A phenylalanine on a helix of the target, flanked by an isoleucine and a leucine, marks the site considered here. The target is an HPr domain-containing protein from Eubacteriales, and the binder is a nanobody. All structures and changes in binding are predicted, not measured.

Target: MQSFKFIVKDPVGFHARPVSKLVQEALAFQSNITLKFFDTSVNLKSIFSVLALAVPTNSQIEIIVDGIDEASAIDHLKKILESL

Starting nanobody: QVQLQESGGGLEQAGDSLRLSCAASGLTFSNAIMGWFRQAPGKEREFVAYINLIDGSTYYTNSVKGRFTISRDNAKNTVYLQMNSLKPEDTAVYYCAREDYYRTGGRVTTIIYWGQGTQVTVSS

Numbering is sequential along each chain, with no antibody scheme. The starting nanobody is the first running best.

## Y50V/E99Y

The binder's Y50, in CDR2, packs against target F48. Its E99, in CDR3, lies against S46, I47 and F48 and hydrogen-bonds to the backbone of the latter two. Computationally, the mutant binds less well than the running best. It has no reliable pose, perhaps because it gives up both aromatic packing and a hydrogen-bond acceptor.

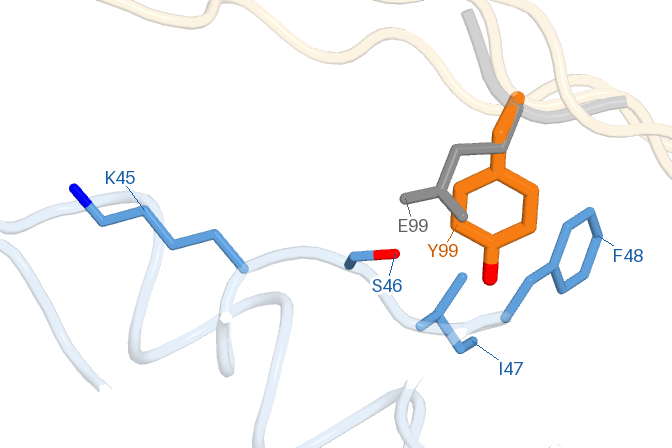
E99Y overlaid on the earlier pose near target S46, I47 and F48, with the old side chain gray, the new orange and target residues blue. Here and below, any dashes link polar atoms that lie close in one sampled model; the text follows the consensus of the predictions, so the two can differ.

## N52R/Y101L/V108T

The binder's N52 has no stable contact, Y101 hydrogen-bonds to target S46, and V108 grazes L27 and K45. The computed result is tighter binding, and this becomes the running best. T108 makes a backbone hydrogen bond to target K45, while R52 brushes S49 and L101 brushes N43 and S46. The binder's E99 now hydrogen-bonds to S46, and its F37 and F47 gain packing, though I112 loses some. No single change can be credited.

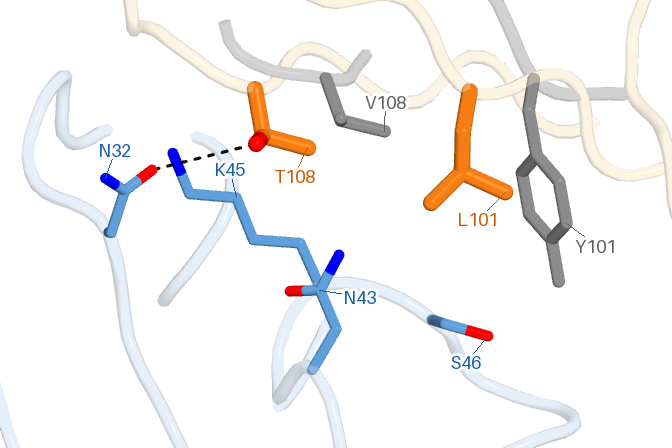
V108T and Y101L with target N32, N43, K45 and S46.

## F29S/I33T

In CDR1, F29 makes no lasting contact and I33 rests on target F48. These changes make for a better predicted binder and are carried forward. S29 stays clear of the target, T33 still packs on F48, and the binder's I112 regains target I47 as A97 leaves F48. The contacts do not clearly explain the gain.

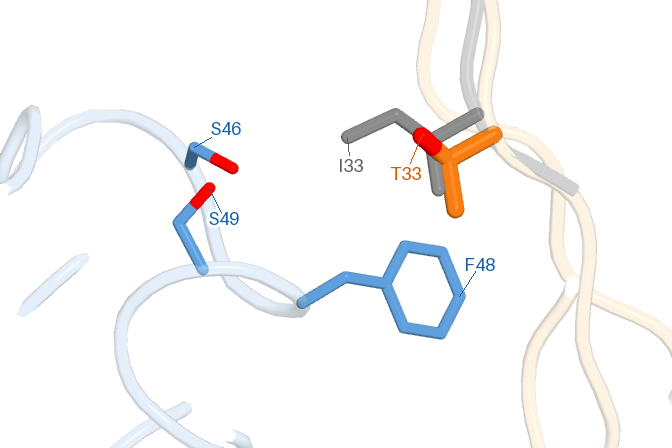
I33T with target S46, F48 and S49.

## T33F/M34Y

The binder's T33 packs against target F48, which M34 only skims. Per the model, the pair probably impairs recognition severely. The new rings keep those contacts and CDR3 gains some packing, but framework F37 and F47 lose target I47 and F48 respectively, and G106 loses its bond to N32. The added bulk may unseat the binder.

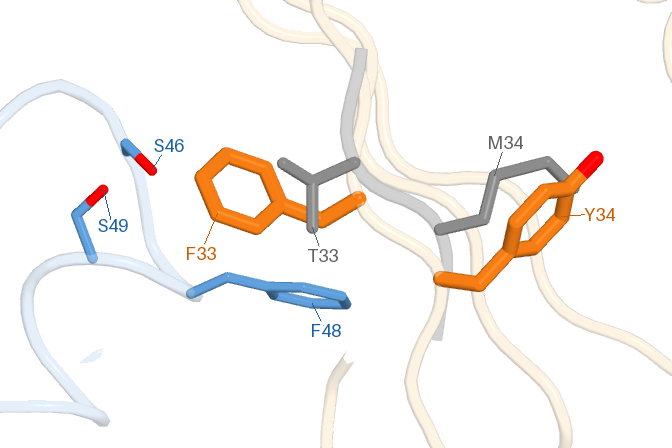
T33F and M34Y with target S46, F48 and S49.

## G106L/T109V

In CDR3, G106 makes a backbone hydrogen bond to target N32, and T109 lightly touches L27 and K45. The modelled complex is likely much looser than with the running best. Neither replacement holds a contact. Glycine may permit a backbone shape that reaches N32 and that leucine disfavors.

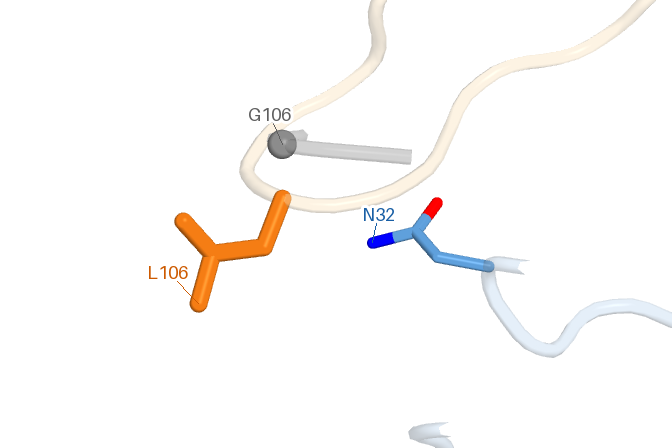
G106L with target N32.

## R52H/L101T

The binder's R52 just reaches target S49, and L101 just reaches N43. The predicted effect on binding is a large reduction. Both shorter side chains fall out of contact, though losing such faint contacts hardly explains so large a drop.

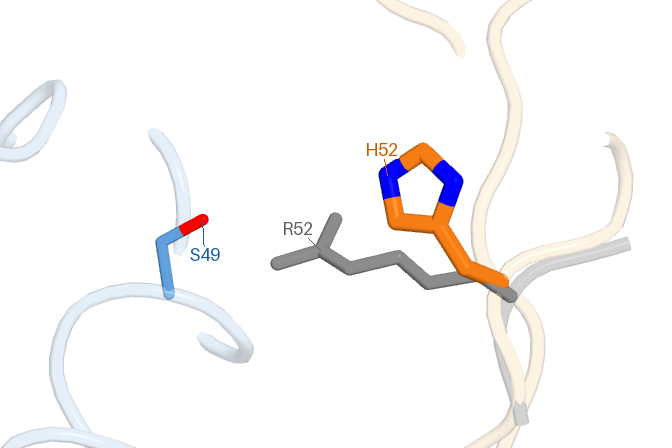
R52H with target S49.

## Y50L/L101K

The binder's Y50 lies against target F48 and A52, while L101 grazes N43. Computationally, this mutant compares very unfavorably with the running best. No dependable pose emerges. Leucine, like valine earlier, may be a poor substitute for the ring at 50, but neither is tested alone.

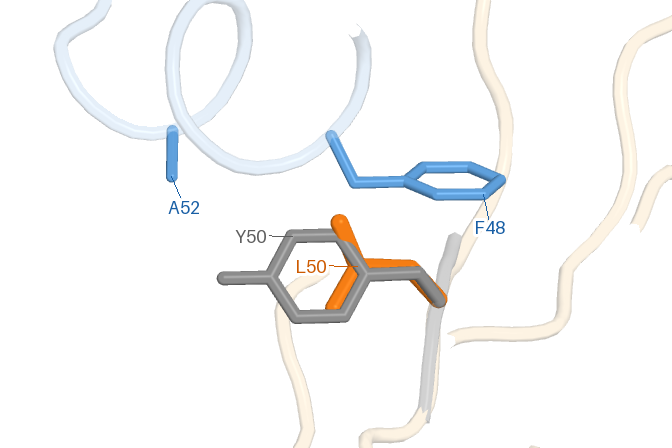
Y50L overlaid on the earlier pose near target F48 and A52.

## T109I/T110N

The binder's T109 skims target L27 and K45, and T110 packs against K45 and hydrogen-bonds to its backbone. Computed binding is much weaker. N110 keeps the hydrogen bond but packs on L27 instead, I109 has no stable contact, and the binder's F37 loses target I47. The threonines may help position this stretch of CDR3.

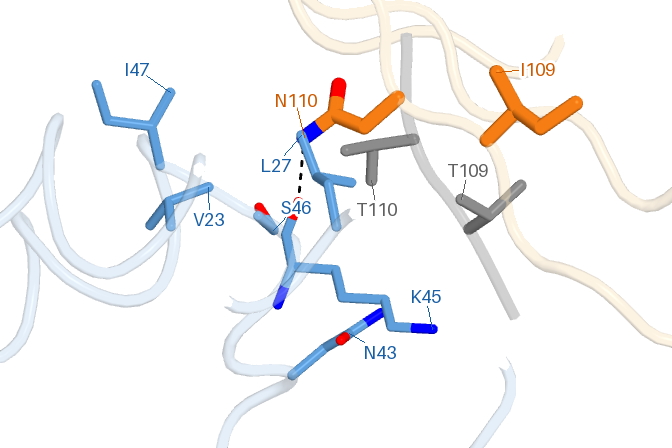
T110N and T109I with target L27, K45 and I47.

## G35E/T110N/I112L

The binder's G35 sits just within reach of target F48, T110 holds the K45 backbone, and I112 packs against I47. The three changes make for a far worse predicted binder, with no trustworthy pose. A charged side chain crowded beside F48 is a plausible cause, although T110N is also suspect.

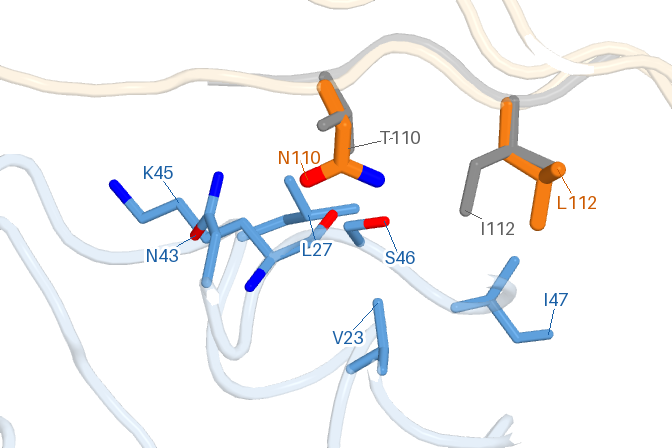
T110N and I112L overlaid on the earlier pose near target L27, K45 and I47.

## E99V/L101V

The binder's E99 hydrogen-bonds to target S46 and the I47 backbone and lies against F48, while L101 brushes N43. Per the model, recognition probably suffers greatly, and the pose is uncertain. Valine has no side-chain oxygen to accept those hydrogen bonds, which may be the problem.

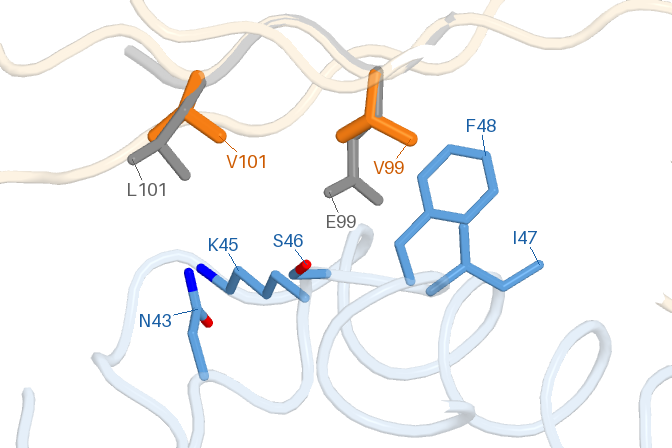
E99V and L101V overlaid on the earlier pose near target N43, S46, I47 and F48.

## M34V/E99V

The same change at the S46-binding glutamate is now paired with one at the binder's M34, which grazes target F48. The modelled complex is likely far looser, again without a reliable pose. The shared E99V is the simplest explanation for both results.

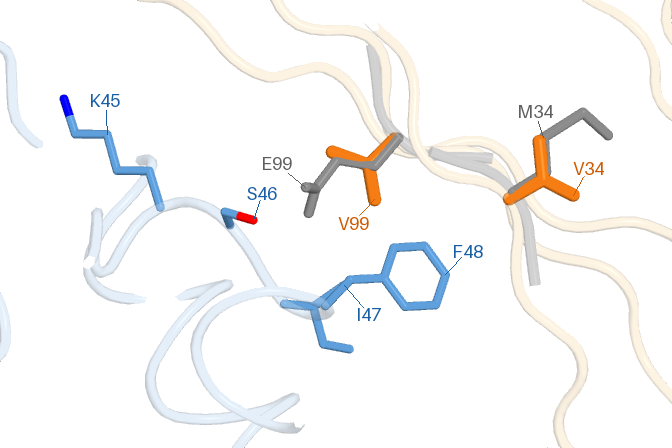
E99V and M34V overlaid on the earlier pose near target S46, I47 and F48.

## I112L

The binder's I112, late in CDR3, packs against target I47. The predicted effect is an improvement, and the mutant becomes the running best. L112 meets the same partner. Leucine is similarly hydrophobic but branches farther from the backbone, so it may fit I47 more comfortably.

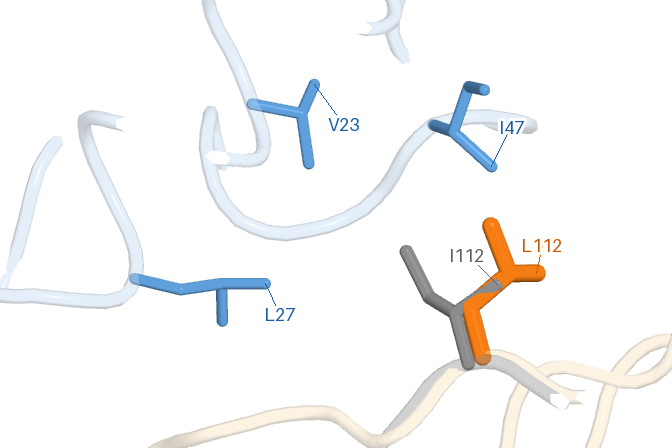
I112L with target V23, L27 and I47.

## R52S/E99D

In the running best, R52 hydrogen-bonds to target S49, and E99 to S46 and the I47 backbone. Computationally, the mutant binds far less well and cannot be placed with confidence. Aspartate keeps the charge but is one carbon shorter, suggesting that reach matters, though R52S may contribute.

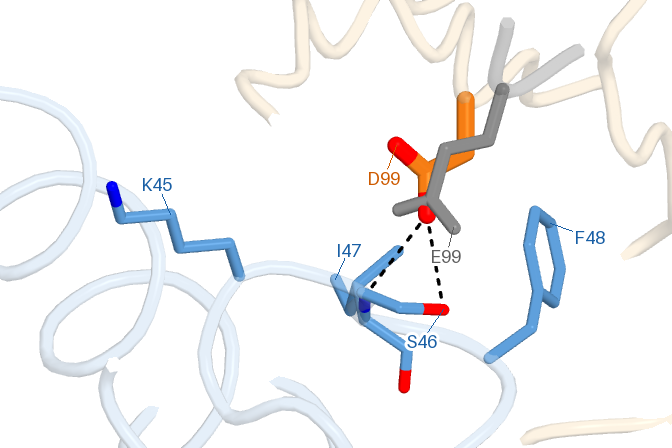
E99D with target S46, I47 and F48.

## R52S/R107K

The binder's R52 bonds to target S49, while R107 packs against Q30 and hydrogen-bonds to it. Computed binding weakens sharply. Neither replacement keeps a contact, and the pose shifts: packing is gained on target F48 and A52, but framework E44 loses its salt bridge to target R17. The arginines may help fix the binder's orientation.

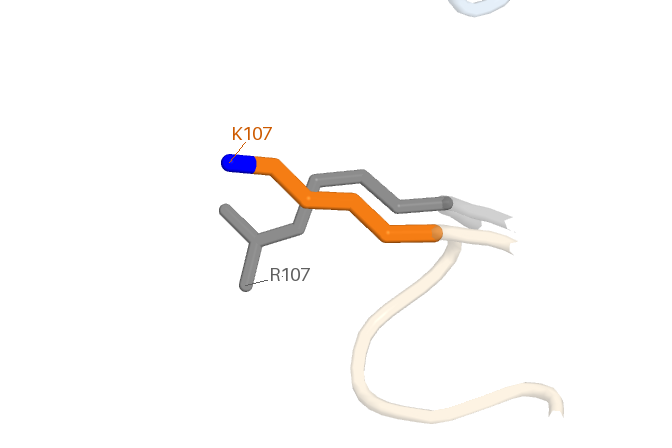
R107K, with the old binder overlaid on the new pose and no target residue close enough to draw.

## E99R

Here only the binder's E99 changes, the residue that bonds to target S46 and the I47 backbone. This makes for a much worse predicted binder with no credible pose. Backbone NH groups at the start of a helix favor a negative acceptor, whereas arginine is a positive donor. A need for a carboxylate at glutamate's reach would fit the tyrosine, valine and aspartate mutants too.

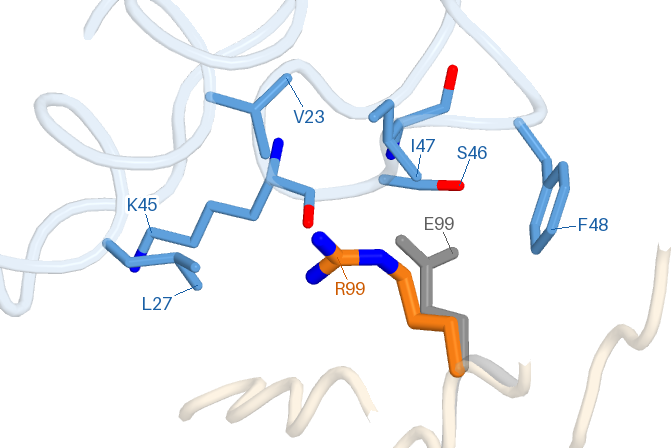
E99R overlaid on the earlier pose near target S46, I47 and F48.

## Y59W/T104Y

The binder's Y59, in CDR2, rests on target A52, and T104 has no stable contact. Per the model, the pair probably enhances recognition, and it is carried forward. W59 keeps the packing and adds a hydrogen bond to the A52 backbone, plausibly through its indole NH. Y104 stays out of contact, so tryptophan is the likelier contributor, though it is not tested alone.

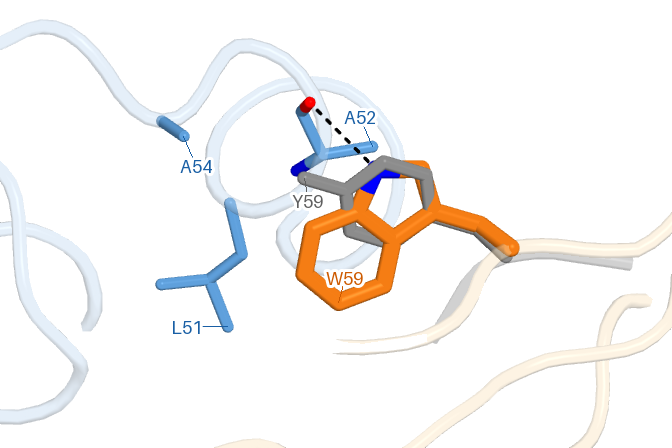
Y59W with target L51, A52 and A54.

## T108N/T109S/L112R

The binder's T108 makes backbone hydrogen bonds to target N32 and K45 and also bonds to N43. T109 grazes L27 and K45, and L112 packs against I47. The modelled complex is likely much looser. N108 retains only the N32 bond, S109 loses contact, and R112 puts a charged residue against hydrophobic I47. Any of these could be costly.

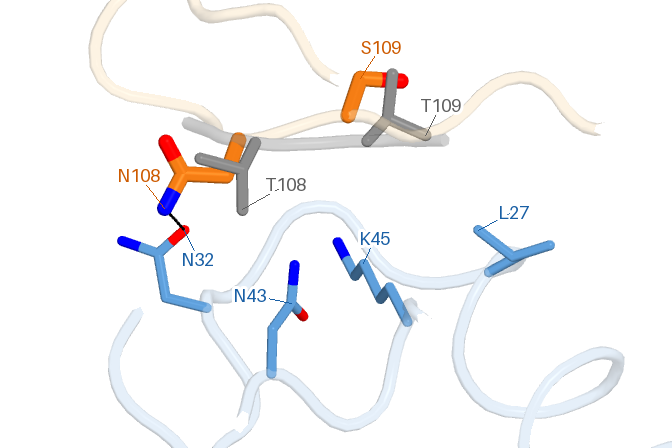
T108N and T109S with target L27, N32, N43 and K45.

## Y50E/L101P/R107V

The binder's Y50 covers target F48 and A52, L101 brushes N43, and R107 lies against Q30. The predicted effect is a large reduction in binding, with no dependable pose. Glutamate suits a hydrophobic patch poorly, proline constrains CDR3, and valine may not reach Q30, so the cause remains open.

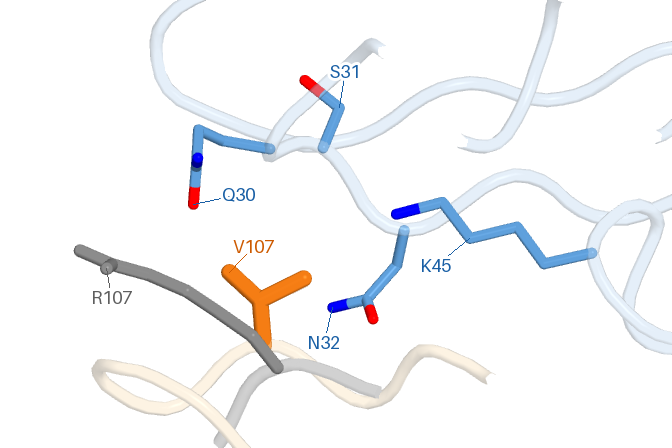
R107V with target Q30, S31, N32 and K45.

## What the target favors

The overall best carries F29S/I33T/N52R/Y59W/Y101L/T104Y/V108T/I112L. It is predicted to bind far better than the start, with a confidently modelled interface.

Final nanobody: QVQLQESGGGLEQAGDSLRLSCAASGLTSSNATMGWFRQAPGKEREFVAYIRLIDGSTWYTNSVKGRFTISRDNAKNTVYLQMNSLKPEDTAVYYCAREDLYRYGGRTTTILYWGQGTQVTVSS

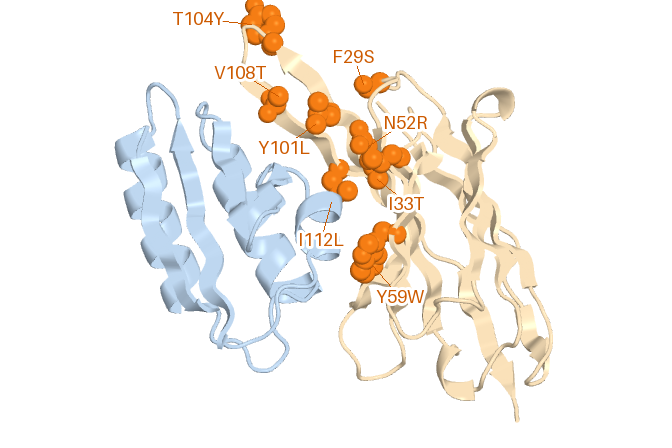
The final complex, with the target pale blue, the binder pale orange and side chains that differ from the start as orange spheres.

The predictions favor a hydrophobic cover over target I47, F48, L51 and A52. The binder supplies it with aromatic F37, F47 and Y50, a compact T33, leucine at 112, and a tryptophan at 59 that also bonds to the target backbone.

Polar anchors surround that patch. The best supported is the binder's glutamate at 99, which meets target S46 and the I47 backbone. The binder's G106, T108 and T110 hydrogen-bond along target N32, N43 and K45, its R107 rests on Q30, and its E44 pairs with H15 and R17.

The predictions argue against replacing the binder's E99, removing the ring at 50, adding bulk or charge at 33 to 35, shortening R52, or disturbing the glycine, arginine and threonines from 106 to 110. Apart from E99R, these warnings rest on combined changes, so they are less certain for any one position.